# Substitutions in a minibinder against a cyanobacterial PilT protein domain protein

The target was a PilT protein domain protein from Cyanobacteriota.

Target sequence: MQQYDSQPLVFLDTNVVAAYIRGESPSSRLFSDEIRKKLRLAINPIVLQELLFLPETQKNPERLDQLQQQVEMLYFNYEKAEEYFKNASDLRNRGVHASDVLILSSAAECDYLITYDQILRSLSSEKLEILTPEQLQQFCNRVGSF

Starting binder: NIYEKLFSSLSDKEMKKIVKAAKKAKKDPEKIEKFLKIVKKYYKELYKVDLKLYKKNKKILFDLLFQIIFEYAFYENQ

All structures and outcomes here were predicted by computation, and none was verified by experiment.

## Histidine in place of Gln67

With histidine in place of Gln67 in helix 5, the binder was predicted to bind about as well as before. Both side chains lay against the target's Ile46, Phe76 and Leu102, suggesting that either polar group fit this greasy patch. The starting design remained the current lead.

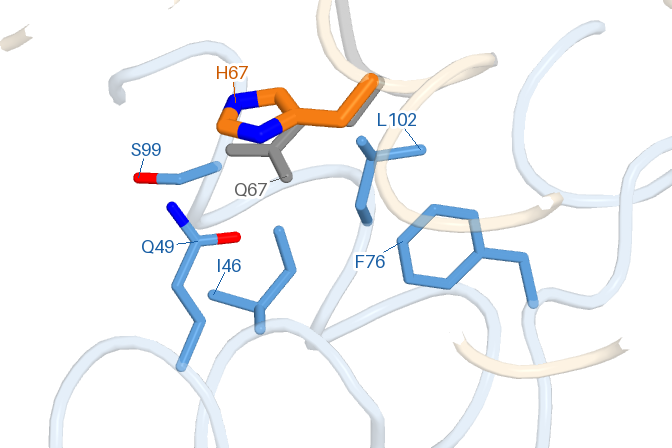
Histidine (orange) in place of Gln67 (gray), with target residues in blue, including Ile46, Phe76 and Leu102. These views use one predicted model apiece and draw its polar contacts as dashes; a bond that most other predictions lack is treated as absent in the text.

## Glutamate in place of Lys16

Glutamate in place of Lys16, in helix 2, had an essentially neutral predicted effect and was not kept. The lysine only grazed the target's Glu82, and glutamate made no lasting contact, so this peripheral charge probably mattered little.

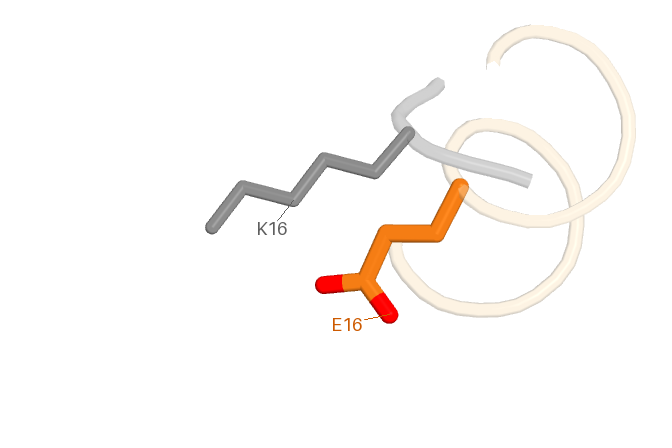
Glutamate in place of Lys16, with the old binder overlaid on the new pose and no target residue near enough to show.

## Proline in place of Asp63, glutamate in place of Phe66

A mutant with proline in place of Asp63 and glutamate in place of Phe66 was predicted to bind much worse and could not be placed reliably on the target. Asp63 had hydrogen-bonded to the target's Tyr78 and Phe76 backbone, while Phe66 had covered Phe76, Tyr78, Ala81 and Leu102. Proline could have distorted helix 5, and glutamate brought charge to a hydrophobic surface; either might have been responsible.

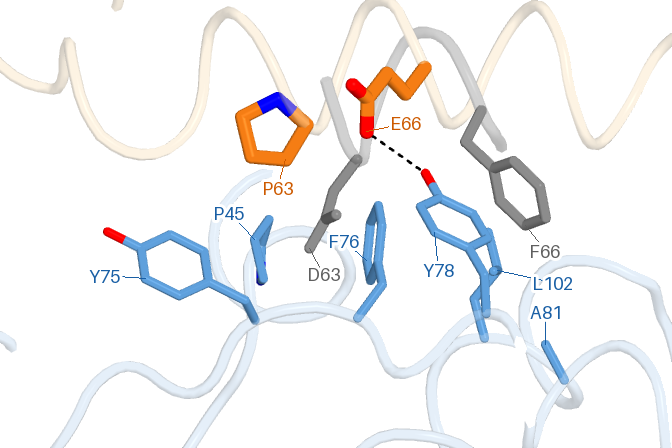
Proline in place of Asp63 and glutamate in place of Phe66, near the target's Tyr75, Phe76, Tyr78 and Leu102.

## Proline in place of Ala22, valine in place of Tyr75

The predicted effect of proline in place of Ala22 plus valine in place of the binder's Tyr75 was negative, and the binding geometry became uncertain. Ala22, in helix 2, had touched the target's Tyr78. The binder's tyrosine had leaned on Arg92 and hydrogen-bonded to His97 and the Ala98 backbone, bonds a valine side chain cannot make. That loss could not be separated from possible helix damage by proline.

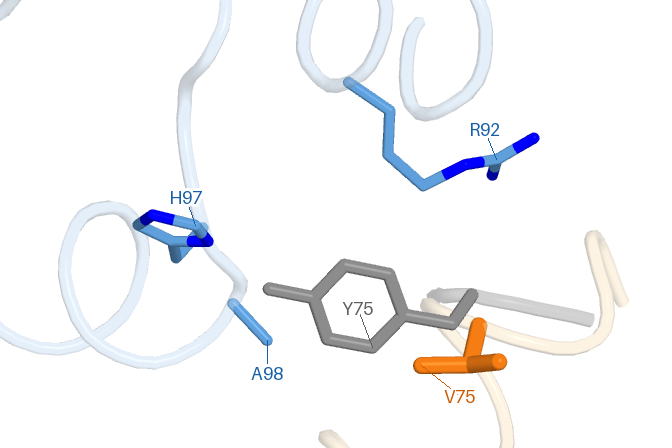
Valine in place of the binder's Tyr75, near the target's Arg92, His97 and Ala98.

## Valine in place of Leu64 and Phe74

Valine in place of both Leu64 and Phe74 gave a mutant predicted to bind far worse, with no dependable pose. These helix 5 residues had occupied separate sites: Leu64 against the target's Pro45 and Gln49, and Phe74 in a pocket including Phe85, Ala88, Arg92, His97, Ala98 and Val101. Valine may have been too short for either or both.

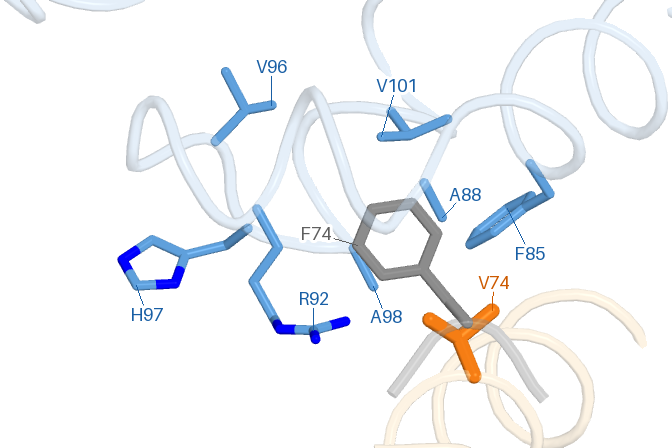
Valine in place of Phe74, amid the target's Phe85, Ala88, Arg92 and Val101.

## Glutamate in place of Phe74

On its own, glutamate in place of Phe74 had a strongly negative predicted effect. No credible complex emerged. Although the target's Arg92 offered an opposite charge, much of the pocket was hydrophobic, and burying a carboxylate there was probably costly.

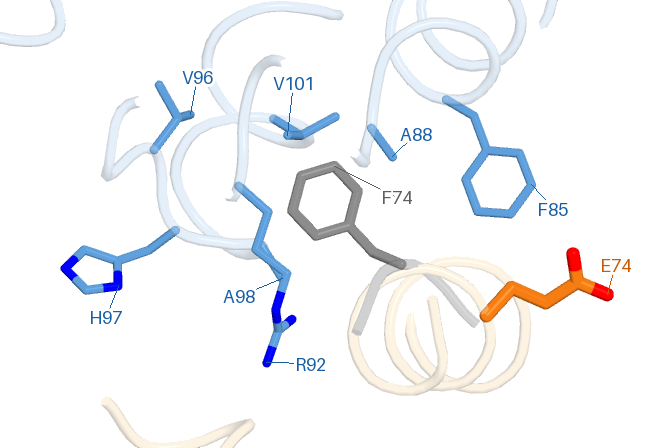
Glutamate in place of Phe74, near the target's Phe85, Arg92 and Val101.

## Leucine in place of Val49

With leucine in place of Val49 in helix 4, the mutant was predicted to bind far better and became the current lead. Valine had made no steady contact, whereas the longer leucine reached the target's Gln49, Leu52 and Phe53, presumably burying more nonpolar surface. Elsewhere, the binder's Ile2 met Gln49, its Tyr3 hydrogen-bonded to that same residue, and its Lys56 bonded to the target's Gln68.

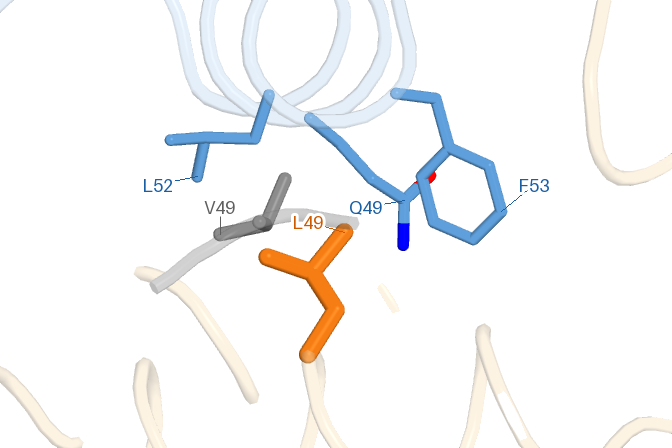
Leucine in place of Val49 beside the target's Gln49, Leu52 and Phe53, with the old binder overlaid on the new pose.

## Lysine in place of Phe70

Lysine in place of Phe70 was predicted to bind much worse than the current lead, and its position on the target was unresolved. From helix 5, the ring had nestled among the target's Ala81, Phe85, Ala98, Val101 and Leu102. A flexible, charged chain likely made a poor filler for this nonpolar site.

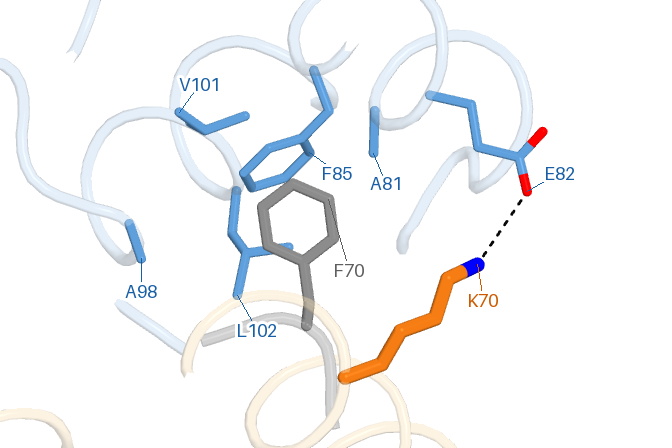
Lysine in place of Phe70, among the target's Ala81, Phe85, Ala98, Val101 and Leu102.

## Valine in place of Lys59

A large negative effect was predicted for valine in place of Lys59, and no trustworthy pose was found. The lysine, in helix 5, had rested against the target's Tyr75. Its long chain and charged tip may have suited that spot better than a branched hydrocarbon.

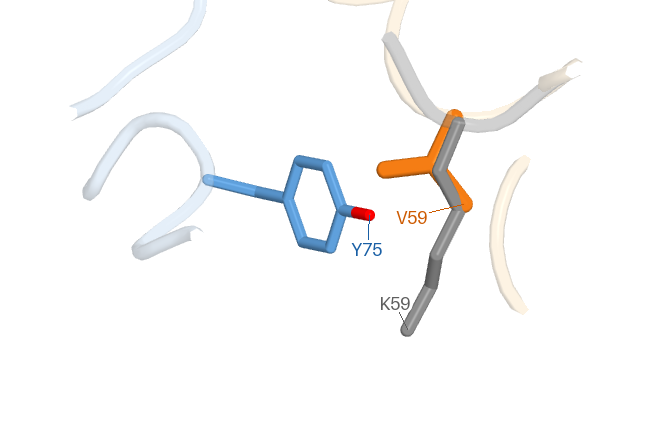
Valine in place of Lys59, beside the target's Tyr75.

## Aspartate in place of Phe74

The mutant with aspartate in place of Phe74 was predicted to bind far worse. Like the glutamate mutant, it had no well-defined pose. A small acid probably could not replace the ring's packing against the target's Phe85, Ala88 and Val101.

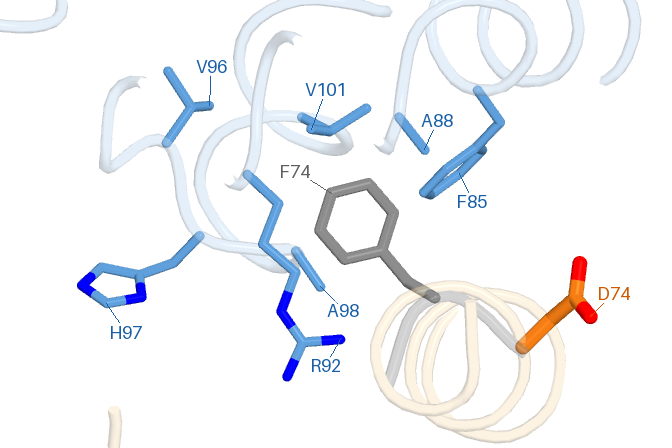
Aspartate in place of Phe74, near the target's Phe85, Ala88, Arg92 and Val101.

## Phenylalanine in place of Asn57

For phenylalanine in place of Asn57, the predicted effect was sharply negative, leaving the complex uncertain. This loop asparagine had hydrogen-bonded to the target's Tyr75. Phenylalanine's side chain could not do so, and its bulk may also have disturbed the turn into helix 5.

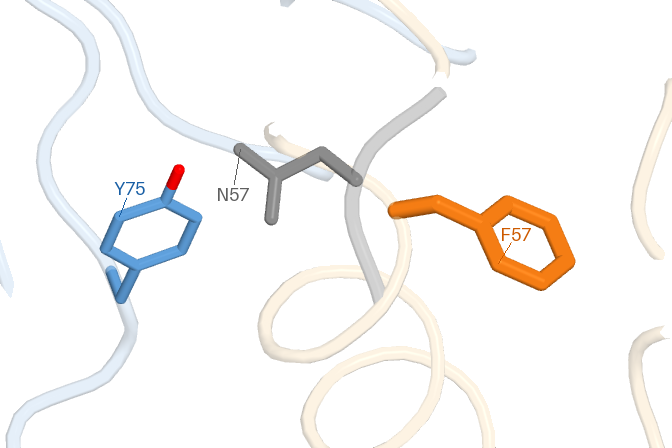
Phenylalanine in place of Asn57, beside the target's Tyr75.

## Tyrosine in place of Phe74

Tyrosine in place of Phe74 was predicted to bind better, and this mutant took over as the current lead. The ring kept its packing in the pocket and gained hydrogen bonds to the backbone of the target's Arg92 and Val96. Unlike the smaller replacements, tyrosine apparently supplied a polar group without giving up aromatic bulk.

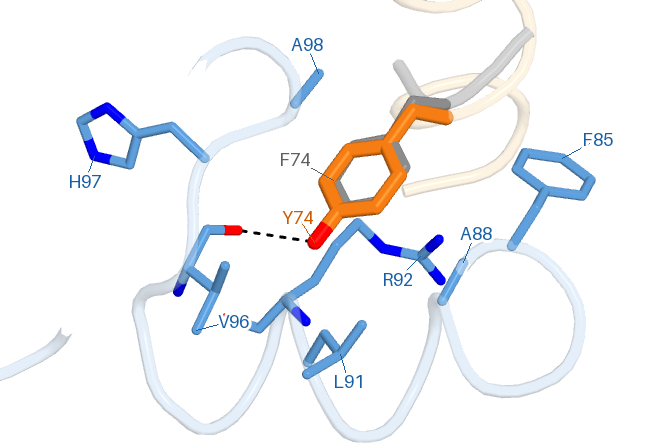
Tyrosine in place of Phe74, with the target's Phe85, Arg92, Val96 and His97.

## Leucine in place of Lys59

Leucine in place of Lys59 had a strongly negative predicted effect. It still touched the target's Tyr75 but lacked the hydrogen bond to Tyr78 that lysine made in the current lead, and the binder's Ile2 lost contact with the target's Gln49. Together with the valine mutant, this suggested that nonpolar packing alone was insufficient here.

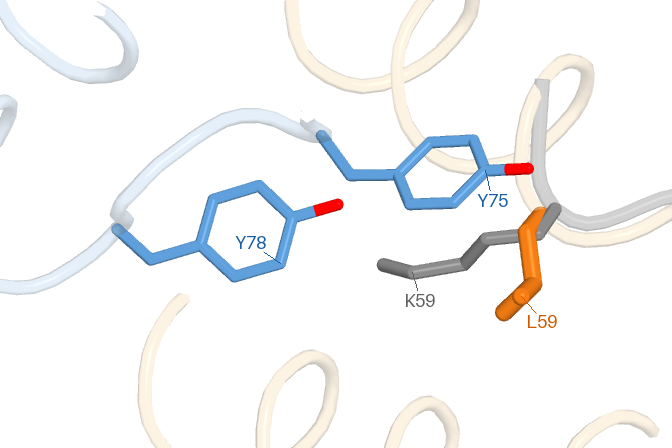
Leucine in place of Lys59, near the target's Tyr75 and Tyr78.

## Tyrosine in place of Phe66, histidine in place of Gln67

Combining tyrosine in place of Phe66 with histidine in place of Gln67 produced a mutant predicted to bind better, and both were carried forward in the current lead. Tyr66 stayed against the target's Phe76, Tyr78 and Leu102, lost Ala81 and gained a hydrogen bond to Glu82. His67 kept glutamine's partners, while the binder's Glu71 left the target's Ala98. Histidine alone had been neutral earlier, which pointed toward the new hydroxyl, although Tyr66 was never tried separately.

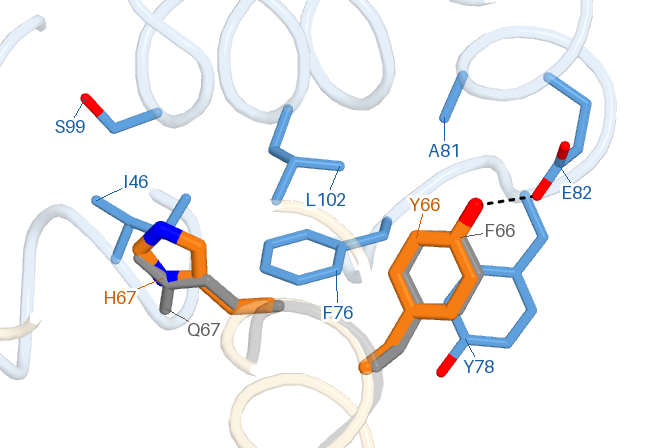
Tyrosine in place of Phe66 and histidine in place of Gln67, near the target's Ile46, Phe76, Tyr78, Glu82 and Leu102.

## Isoleucine in place of Lys55

With isoleucine in place of Lys55 in helix 4, the mutant was predicted to bind much worse. Neither side chain consistently touched the target, and the binder's Tyr3 and Ile60 actually gained contacts, so the interface did not explain the drop.

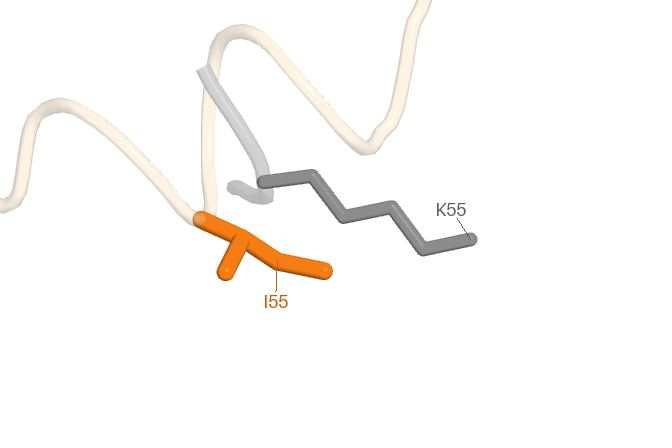
Isoleucine in place of Lys55, with no target residue near enough to show.

## Valine in place of Leu46

The predicted effect of valine in place of Leu46, also in helix 4, was large and negative. Both residues touched the target's Phe53, while the binder's Tyr3 replaced Ile2 in packing against Gln49. These small shifts hardly accounted for the loss, though valine's shorter reach and weaker preference for helices may have contributed.

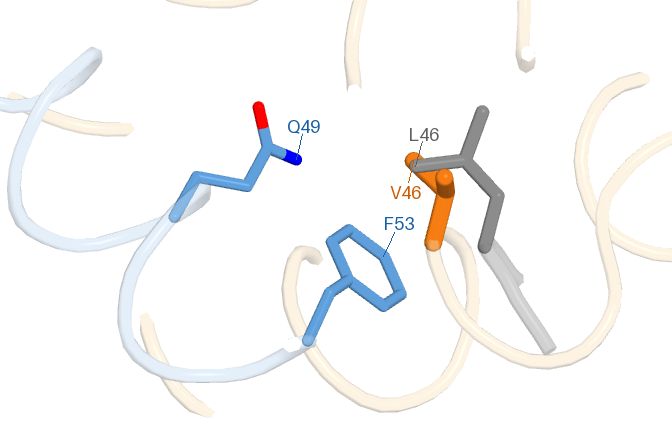
Valine in place of Leu46, near the target's Gln49 and Phe53.

## Tyrosine in place of Ile2

Tyrosine in place of Ile2, in helix 1, was predicted to bind about equally well and was not adopted. It kept contact with the target's Phe53 and traded Gln49 for Glu50, apparently an even exchange.

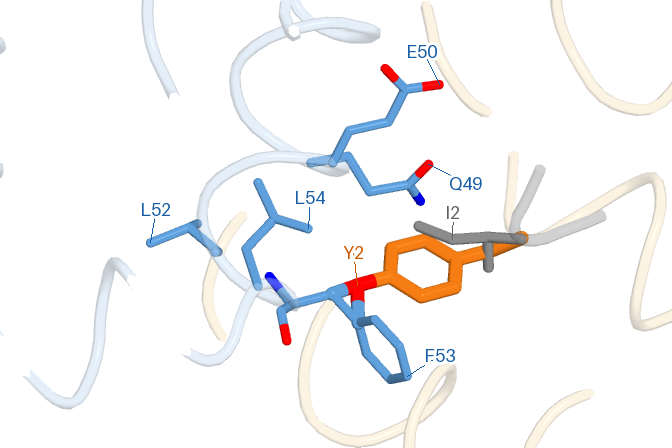
Tyrosine in place of Ile2, near the target's Gln49, Glu50 and Phe53.

## Aspartate in place of Ile60

Aspartate in place of Ile60 had a severely negative predicted effect. Isoleucine, in helix 5, had rested on the target's Pro45; aspartate made no stable contact, and the binder's Leu49 also lost touch with the target's Gln49. A short, charged side chain probably could not cover the nonpolar proline ring.

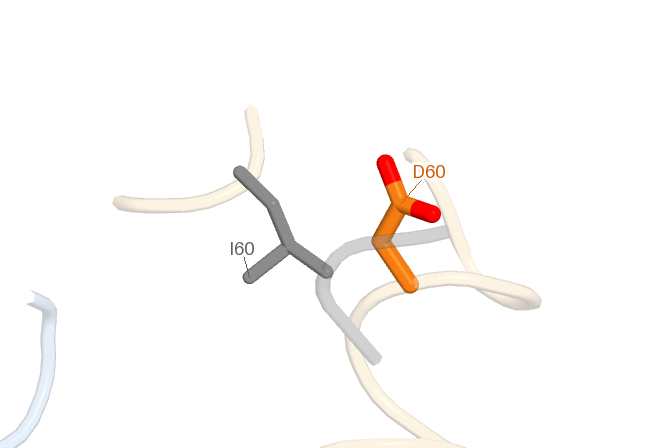
Aspartate in place of Ile60, with the old binder overlaid on the new pose and no target residue near enough to show.

## The resulting design and what the target favored

The best design carried leucine in place of Val49, tyrosine in place of Phe66, histidine in place of Gln67 and tyrosine in place of Phe74. It was predicted to bind far better than the starting binder, with a confidently modelled interface.

Final binder: NIYEKLFSSLSDKEMKKIVKAAKKAKKDPEKIEKFLKIVKKYYKELYKLDLKLYKKNKKILFDLLYHIIFEYAYYENQ

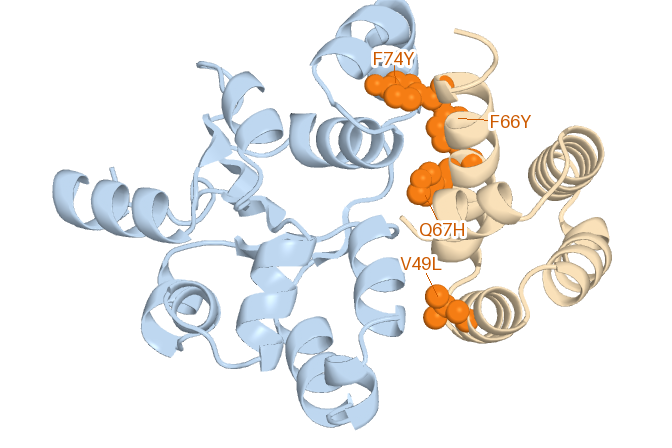
The final complex, with the target pale blue, the binder pale orange and the side chains that differ from the start as orange spheres.

The predictions favored a row of aromatic side chains along binder helix 5: Phe70 in the nonpolar site around the target's Phe85 and Leu102, flanked by tyrosines at 66 and 74 that could hydrogen-bond to the target's Glu82 and its Arg92 and Val96 backbone. Binder position 67 accepted glutamine or histidine. At a second patch, the predictions favored leucine over valine at binder positions 46 and 49, against the target's Phe53, and retaining Ile60 over its Pro45.

Near the target's Tyr75 and Tyr78, the predictions favored keeping the binder's polar Asn57 and Lys59. Asp63 and the binder's own Tyr75 also made hydrogen bonds, though they were changed only in double mutants. The substitutions to avoid, by these predictions, were charged residues at 60, 70 or 74, hydrophobic ones at 55, 57 or 59, and probably prolines within helices.